Interviewer: How does a nanobody cover a patch of oily side chains while accommodating the charged glutamates and lysines among them? That is the problem at this site on 15-hydroxyprostaglandin dehydrogenase [NAD(+)], from jawed vertebrates.

The target sequence is: MHVNGKVALVTGAAQGIGRAFVQALLEEGAKVALVDRNLEAGEESKAALDEQFEAQRTLFMQCDVTDQEQLQGAFKKTIEHFGRLDVVVNNAGVNNEKDWESTIQINLTSVIRGTYIGLEYMRKGNGGVIINISSLAGKKIFYINPCWATVFPSPAGLCNCTLSNFLHD

The starting nanobody is: EVQLVESGGGVVQPGGSLRLSCAASGFTIRGSILYWYRQAAGIERELIATIFGEDIIAYVDSVKGRFTISRDNSENTMYLQMNSLRAEDTGLYYCARLSILRLGLLYWGQGTLVTVSS

The predicted pose of the binder on its target:
């Protein structure tokens, strides 16, 4: 099996859209750090992925992305474990339809924080790509458009597709 | 080499059905991030359906309830079942695969033409 050696970190990785991104990245030959606050869901996801792929290609870390120290620790451990960081997928957030304004602010802050931490570590390495996950407004339909750049901030308070490429020093 | 080949387009009457196929090679369709797009004359391509991961499927409102996306991992093929077709559904239908490691590059098929006319 050919492994291209690229390393991704995915937040909100234990379930839903984030878990699907982990699957897609592994199918493309990446190694993936799974970051999620839900320990039980994260360990179950890692076990299932290790059965389908190889255990050395995944790393799970319990982390609350709203806590900057925990998030920085997750990035640091990813680089210590896999030796590099090439892709960041910012997907974690909350969904509180009763308090949609607060939900938007929390999700935007988490994406901004993950973006800046990712850029810091990628700037020191070989450069990289940041992907921000956004959903189309509304109920049960997603339009997912991976992004590599930070477009800061979205007028609607939601993170739309952004692209970020930067040269390695 | 990643390739996608659409088939199953044709001419149908309003209210009719068609099933489109998207045969994939050069990658495993299971777990991939896949889309159906359509393009009417003079309009930009529009996303109409997506399937990715094991069980995440989404549709735009204009096709919801009429179109069904699915895949057969053993045939490495994605499908779009289109029911209750309308004149507004006329266009070229494309399947696409997203490559995350290739900076979000979309790999496109050649398209298959669907014409809904009386």

Designer: Nothing here is measured in a lab; both the structures and the verdict on each mutation are predictions. Numbering runs sequentially along each chain, rather than by an antibody scheme, and every mutation is in the binder.

Interviewer: What does Ile56Gln do in CDR2?

Designer: The modelled interface deteriorates sharply. Ile56 rests against the target's Ile17, and with glutamine there is no reliable placement of the binder. A polar amide probably makes a poor partner for that hydrocarbon side chain.

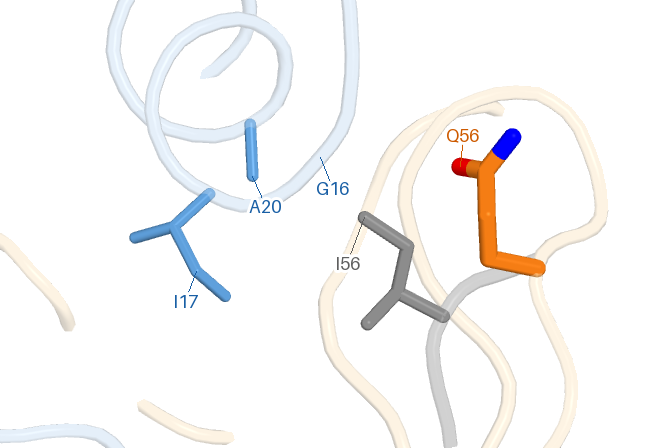
Ile56Gln is shown near target Gly16, Ile17 and Ala20, with the old side chain gray, the new one orange and the target's residues blue. Each close-up shows one of several predicted models, with close polar atoms joined by dashes; the discussion ignores those that don't recur across predictions.

Interviewer: And Tyr35Asp/Phe52Leu/Leu101Lys, one mutation in each CDR?

Designer: That is computed to be very unfavorable, so the starting sequence remains the working design. Tyr35 hydrogen-bonds to the backbone of target Ile144, Phe52 covers target Ile17, Ala20 and Ile144, and Leu101 meets target Leu25, Glu28 and Ala30. The variant has no dependable pose. Burying new charges may be costly, but no single mutation can be blamed.

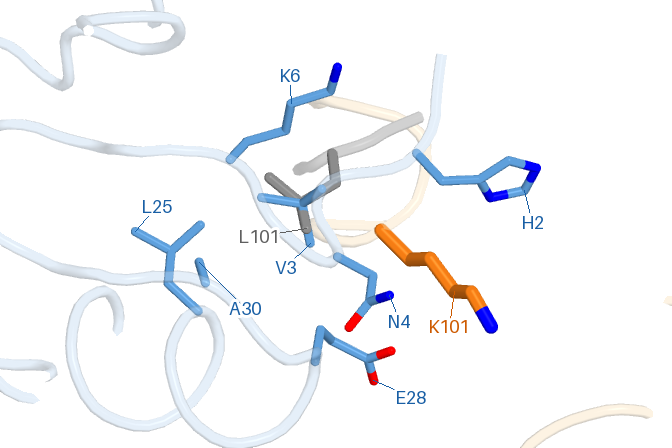
Leu101Lys appears with target Val3, Lys6, Leu25, Glu28 and Ala30.

Interviewer: What about Gly104Leu in CDR3?

Designer: The modelled interface improves, and this becomes the working design. Glycine only grazes target Trp148, whereas leucine reaches Val129 and Ile131 on a target strand, plausibly filling hydrophobic space. The binder also shifts, bringing Ile100 against target Val87 and giving Leu101 a backbone hydrogen bond to target Lys6.

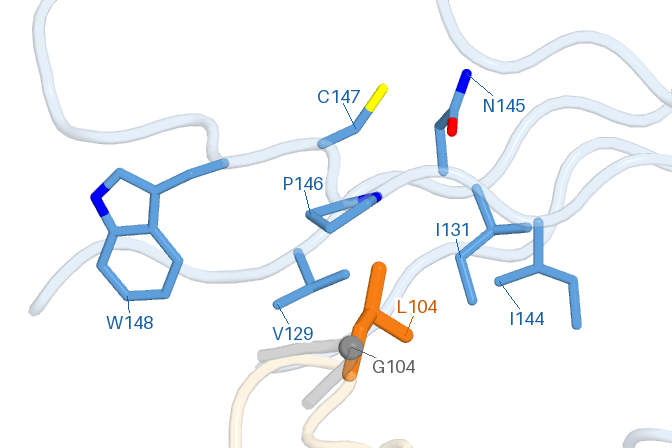
Gly104Leu is drawn beside target Val129, Ile131 and Trp148.

Interviewer: How does Ile33Thr/Arg97Phe/Ile100Glu fare on that background?

Designer: It is computed to be strongly unfavorable, with no trustworthy pose. In the working design, CDR1's Ile33 lies on target Phe21 and Ala24, while in CDR3 Arg97 skims target Glu28 and Ile100 nestles against target Phe21, Leu25 and Val87. Making both isoleucines polar probably spoils the match to this greasy surface.

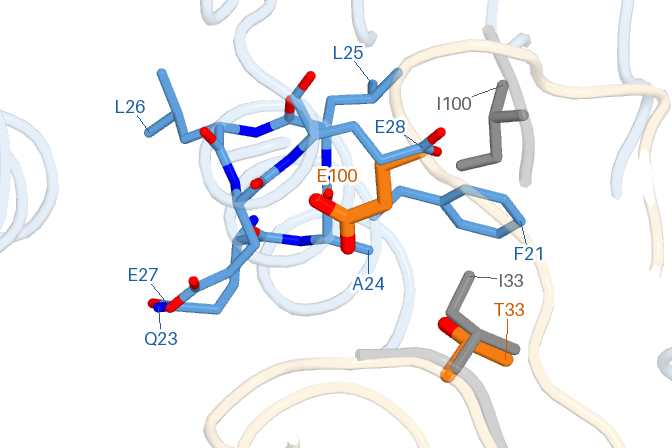
Ile100Glu and Ile33Thr are overlaid on the earlier design's pose, near target Phe21, Ala24, Leu25 and Glu28.

Interviewer: What comes of Leu105Arg, in CDR3?

Designer: It is computed to be favorable and is carried forward. Neither side chain keeps a steady contact with the target, so the contacts do not explain the gain.

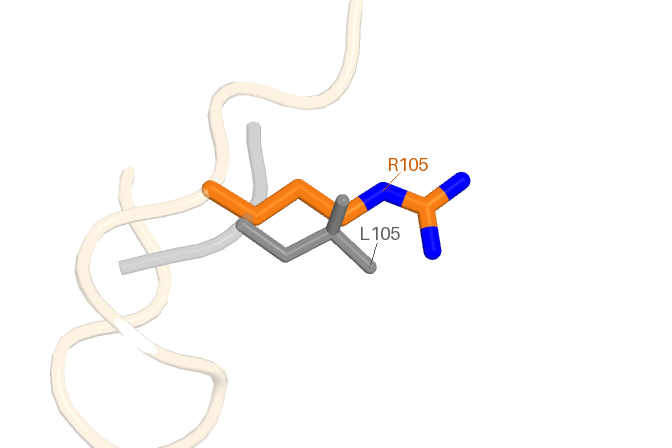
Leu105Arg is shown with no target residue close enough to draw.

Interviewer: Suppose CDR2 and CDR3 change together, with Glu54Gln/Ser99Met/Leu101Tyr?

Designer: The modelled interface deteriorates badly, leaving the binder's position uncertain. Glu54 only brushes target Gln23 and Gln52, but Ser99 hydrogen-bonds to target Glu28, and Leu101 fits among target Val3, Lys6, Leu25, Glu28 and Ala30. The larger methionine and tyrosine may crowd that region.

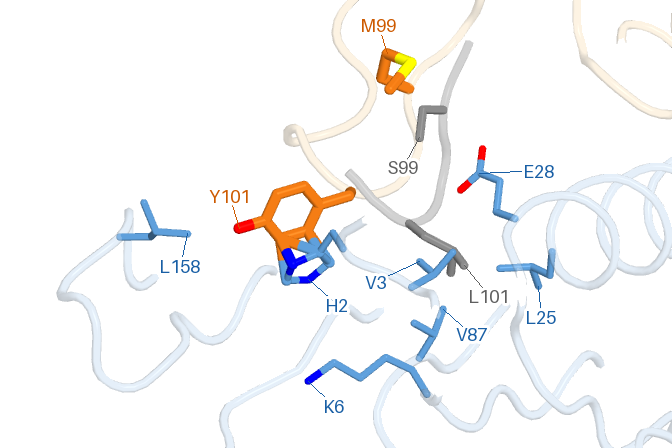
Leu101Tyr and Ser99Met appear with target Val3, Lys6, Leu25 and Glu28.

Interviewer: And Thr28Lys/Gly31Leu/Leu104Ile, across CDR1 and CDR3?

Designer: This is computed to be highly unfavorable, and no convincing complex emerges. Thr28 and Gly31 lightly touch the target helix around Glu27, while Leu104 lies on target Val129 and Ile131. There may be little room at position 31, or isoleucine's branching near the backbone may fit poorly at 104; the effects cannot be separated.

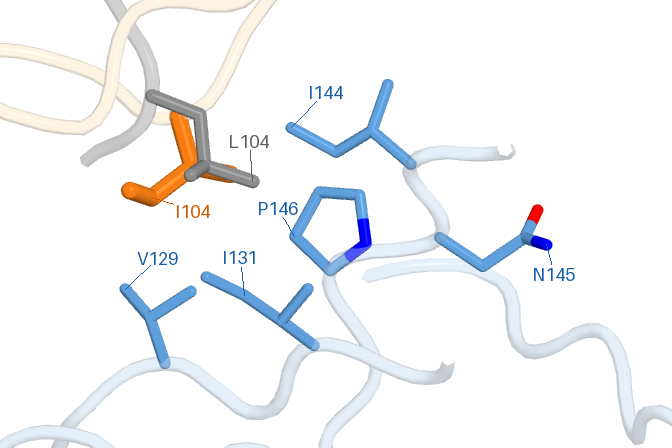
Leu104Ile is drawn near target Val129, Ile131 and Pro146.

Interviewer: What happens with Phe52Met/Ala58Leu/Ser99Ala?

Designer: The modelled interface improves, and all three join the working design. Methionine keeps phenylalanine's contacts with target Ile17 and Ala20. Also in CDR2, position 58 trades target Leu167 for the hydrophobic loop residues Phe142 and Ile144. Ala99 gives up the hydrogen bond to target Glu28, and as the pose shifts, Leu101 loses its bond to target Lys6 and Leu104 leaves target Val129. Better nonpolar packing may outweigh those losses, but the credit belongs to the set.

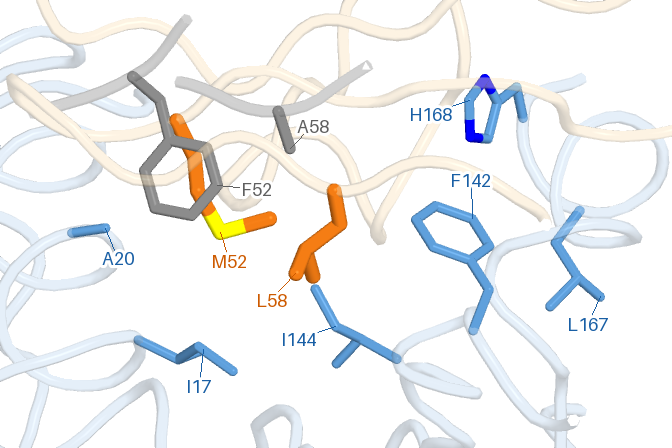
Phe52Met and Ala58Leu are shown with target Ile17, Ala20, Phe142, Ile144 and Leu167.

Interviewer: What is the effect of Arg102Ser in CDR3?

Designer: The modelled interface is about as good as before, and Arg102 stays. Arginine leans on target Val3, whereas serine, in a shifted pose, just reaches target Glu28. That particular valine contact seems dispensable.

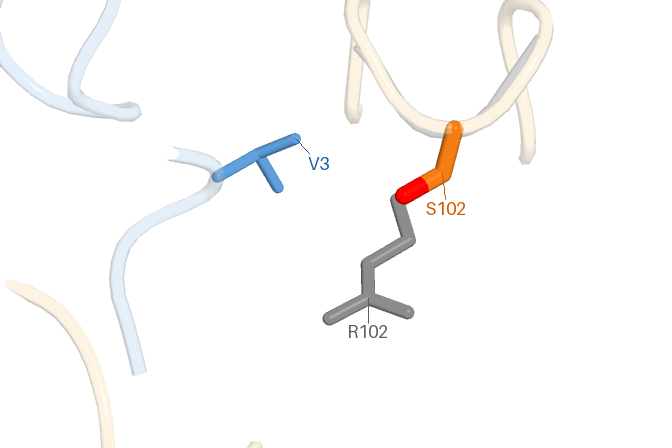
Arg102Ser appears beside target Val3.

Interviewer: How about Met52Phe/Leu103Gly/Arg105Lys?

Designer: The combination is computed to be unfavorable. The binder moves, and the restored phenylalanine meets target Ile144 instead of Ile17 and Ala20. Position 103 swaps faint contacts with target Val129 and Val151 for one with Trp148, which the binder's Leu104 now also meets. Position 105 still has no steady partner. Lost helix contact or a more flexible CDR3 could be responsible.

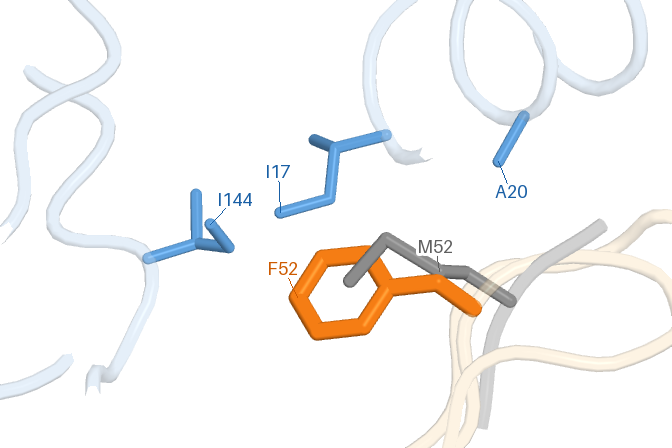
Met52Phe is drawn with target Ile17, Ala20 and Ile144.

Interviewer: Where does Gly53Glu/Ala99Gly/Leu101Ile lead?

Designer: The modelled interface deteriorates greatly, with no reliable pose. Gly53 in CDR2 sits at the edge of target Ala20, and Ala99 at the edge of target Glu28. Glutamate may not fit there, glycine may loosen CDR3, and isoleucine may not reproduce Leu101's extensive packing.

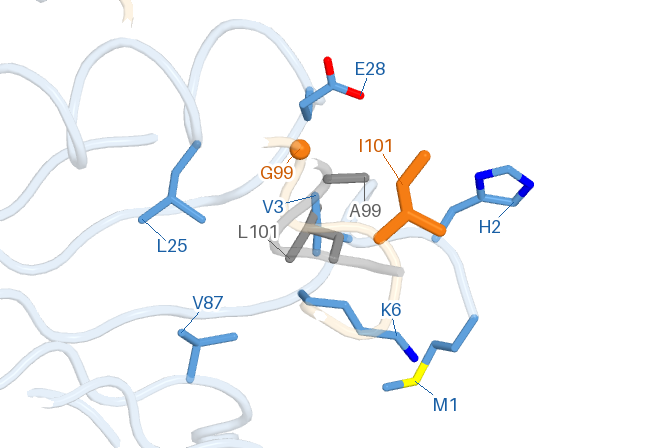
Leu101Ile and Ala99Gly are shown near target Val3, Lys6, Leu25 and Glu28.

Interviewer: And Arg97His alone?

Designer: It is computed to be unfavorable. Arginine's glancing contact with target Glu28 disappears, the binder shifts, and Met52 comes away from target Ile17 and Ala20. Arg97 may help orient the binder, perhaps through charge attraction, despite touching so little.

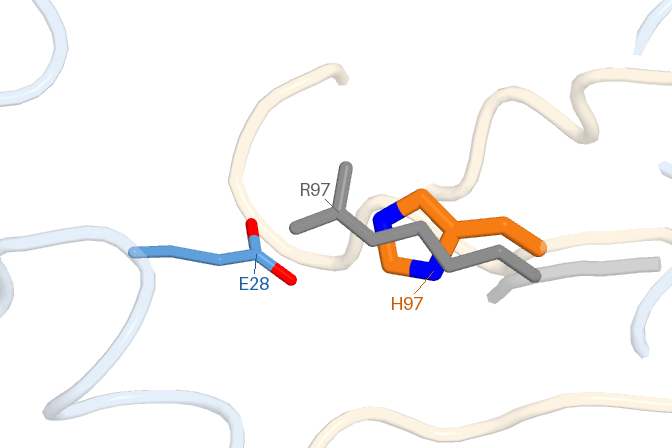
Arg97His appears with target Glu28.

Interviewer: What does Leu101Asn do?

Designer: On its own, it makes the modelled interface deteriorate severely. Leucine sits among target Val3, Lys6, Leu25, Glu28 and Ala30, with a backbone hydrogen bond to that glutamate. Asparagine yields no dependable pose. Since it is roughly similar in size but polar, this spot probably needs hydrocarbon, which can also lie along the carbon stems of lysine and glutamate.

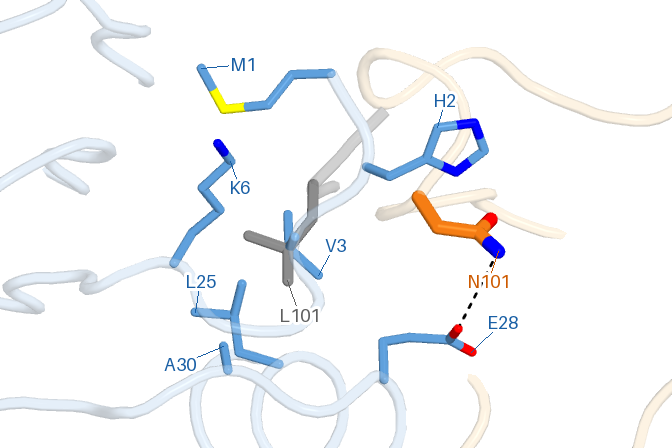
Leu101Asn is drawn among target Val3, Lys6, Leu25, Glu28 and Ala30.

Interviewer: And next door, Ile100Phe?

Designer: That is computed to be very unfavorable. Phenylalanine keeps isoleucine's contacts with target Phe21, Ala24 and Leu25 and the backbone bond to Glu28, and adds packing against target Glu28 and Ile131. Arg97 even gains a salt bridge to that glutamate. But in the shifted pose, Met52 loses target Ala20 and Leu101 loses target Leu25. The ring seems to gain its contacts at the expense of the overall fit.

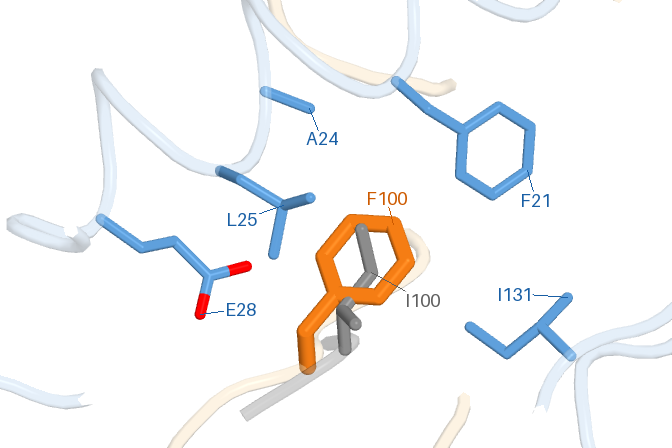
Ile100Phe is shown with target Phe21, Ala24, Leu25, Glu28 and Ile131.

Interviewer: How does Leu58His/Tyr59Phe/Ile100Pro turn out?

Designer: The modelled interface deteriorates steeply. His58 retains target Phe142 but loses Ile144, and position 59 loses its slight touch on target Phe142. The pose shifts, bringing Leu104 onto target Pro146. Proline still meets target Phe21, Ala24 and Leu25, but it has no backbone NH, and the hydrogen bond to target Glu28 is gone. That is a plausible cause, though not an isolated one.

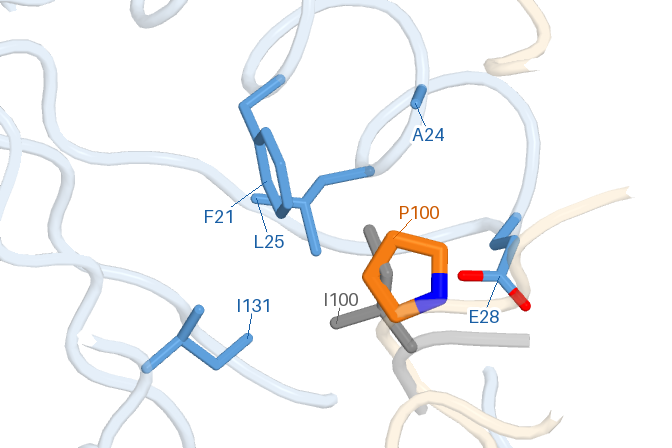
Ile100Pro appears near target Phe21, Ala24, Leu25 and Glu28.

Interviewer: What about Arg30Ser in CDR1?

Designer: It is computed to be essentially neutral and is not kept. Arginine's marginal contacts with target Glu27 and Gln52 vanish, while a shift returns Leu104 to target Val129. Arg30 appears to contribute little.

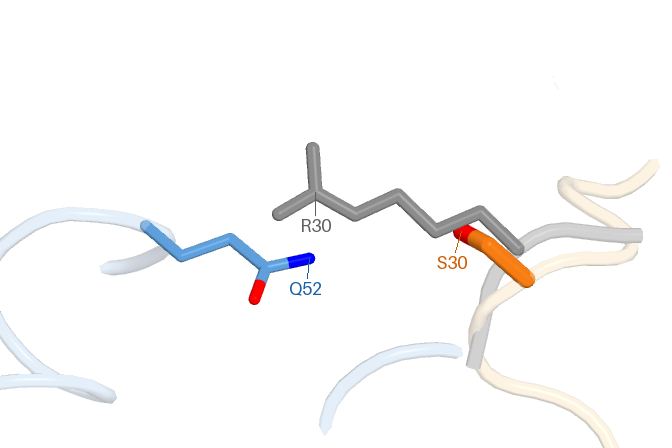
Arg30Ser is drawn beside target Gln52.

Interviewer: And Arg30Tyr/Leu58Trp/Leu104Thr?

Designer: Here the modelled interface deteriorates by a wide margin. None of the new side chains holds a steady contact, so position 58 loses target Phe142 and Ile144, and position 104 loses target Ile131 and Cys161. The binder moves, with Ile56 now meeting target Phe142. Tryptophan's bulk or threonine's shorter, polar side chain could each contribute.

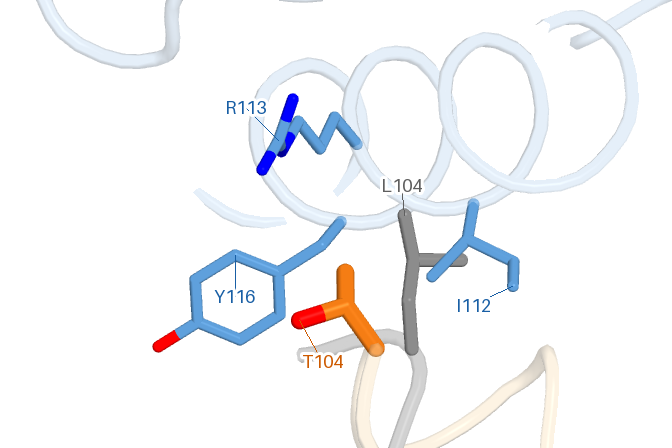
Leu104Thr is shown with the old binder laid onto the new pose, near target Ile112, Arg113 and Tyr116.

Interviewer: What follows from Ile57Thr/Leu58Glu/Arg102Ser?

Designer: The modelled interface holds roughly level, and the working design stands. Position 57 has no steady contact either way, Glu58 gives up target Phe142 and Ile144, and Ser102 exchanges target Val3 for a light touch on Glu28 as the pose shifts. The contacts do not explain why these losses cost so little, but they caution against calling Leu58 essential.

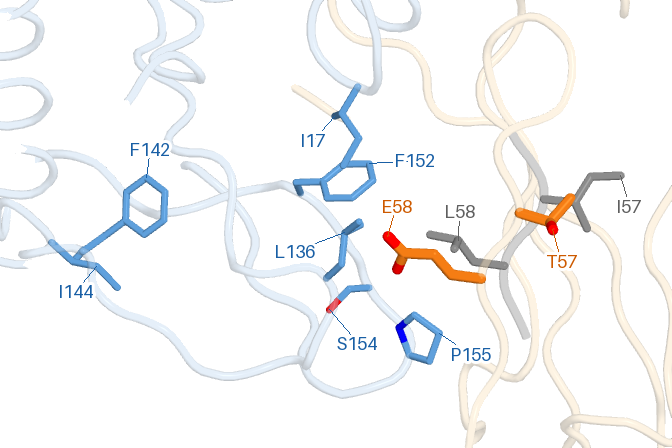
Leu58Glu and Ile57Thr appear with target Ile17, Phe142 and Ile144.

Interviewer: Which design comes out best overall?

Designer: The one carrying Phe52Met/Ala58Leu/Ser99Ala/Gly104Leu/Leu105Arg. Its interface is confidently predicted and is computed to be far more favorable than the starting one.

Its sequence is: EVQLVESGGGVVQPGGSLRLSCAASGFTIRGSILYWYRQAAGIERELIATIMGEDIILYVDSVKGRFTISRDNSENTMYLQMNSLRAEDTGLYYCARLAILRLLRLYWGQGTLVTVSS

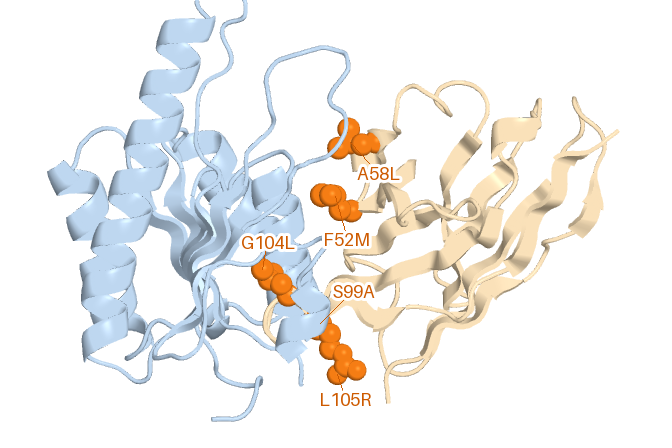
The whole final complex is shown with the target pale blue, the binder pale orange and the side chains that differ from the start as orange spheres.

Interviewer: So what does this target want from a binder?

Designer: The predictions favor closely fitted, mostly aliphatic side chains. At the center, the binder's Ile100 and Leu101 cover the target helix around Phe21, Ala24 and Leu25, while their backbone hydrogen-bonds to target Glu28. Leucine at 104 extends that surface to target Ile131 and Cys161. Ile33 and Leu98 also meet target Phe21, and Met52 and Ile56 cover target Ile17. Thr50 and Leu58 reach target Phe142, though position 58 seems less strict. Arginine is preferred over histidine at 97 and over leucine at 105, despite little direct contact, while positions 30 and 102 accept serine.

The predictions disfavor polar amides at 56 and 101 and an aromatic ring at 100. Less certainly, since the evidence comes from combined mutations, they argue against charges at 100 or 101, proline at 100, and reshaping the leucines at 101 and 104. They favor added contact when the central packing survives it.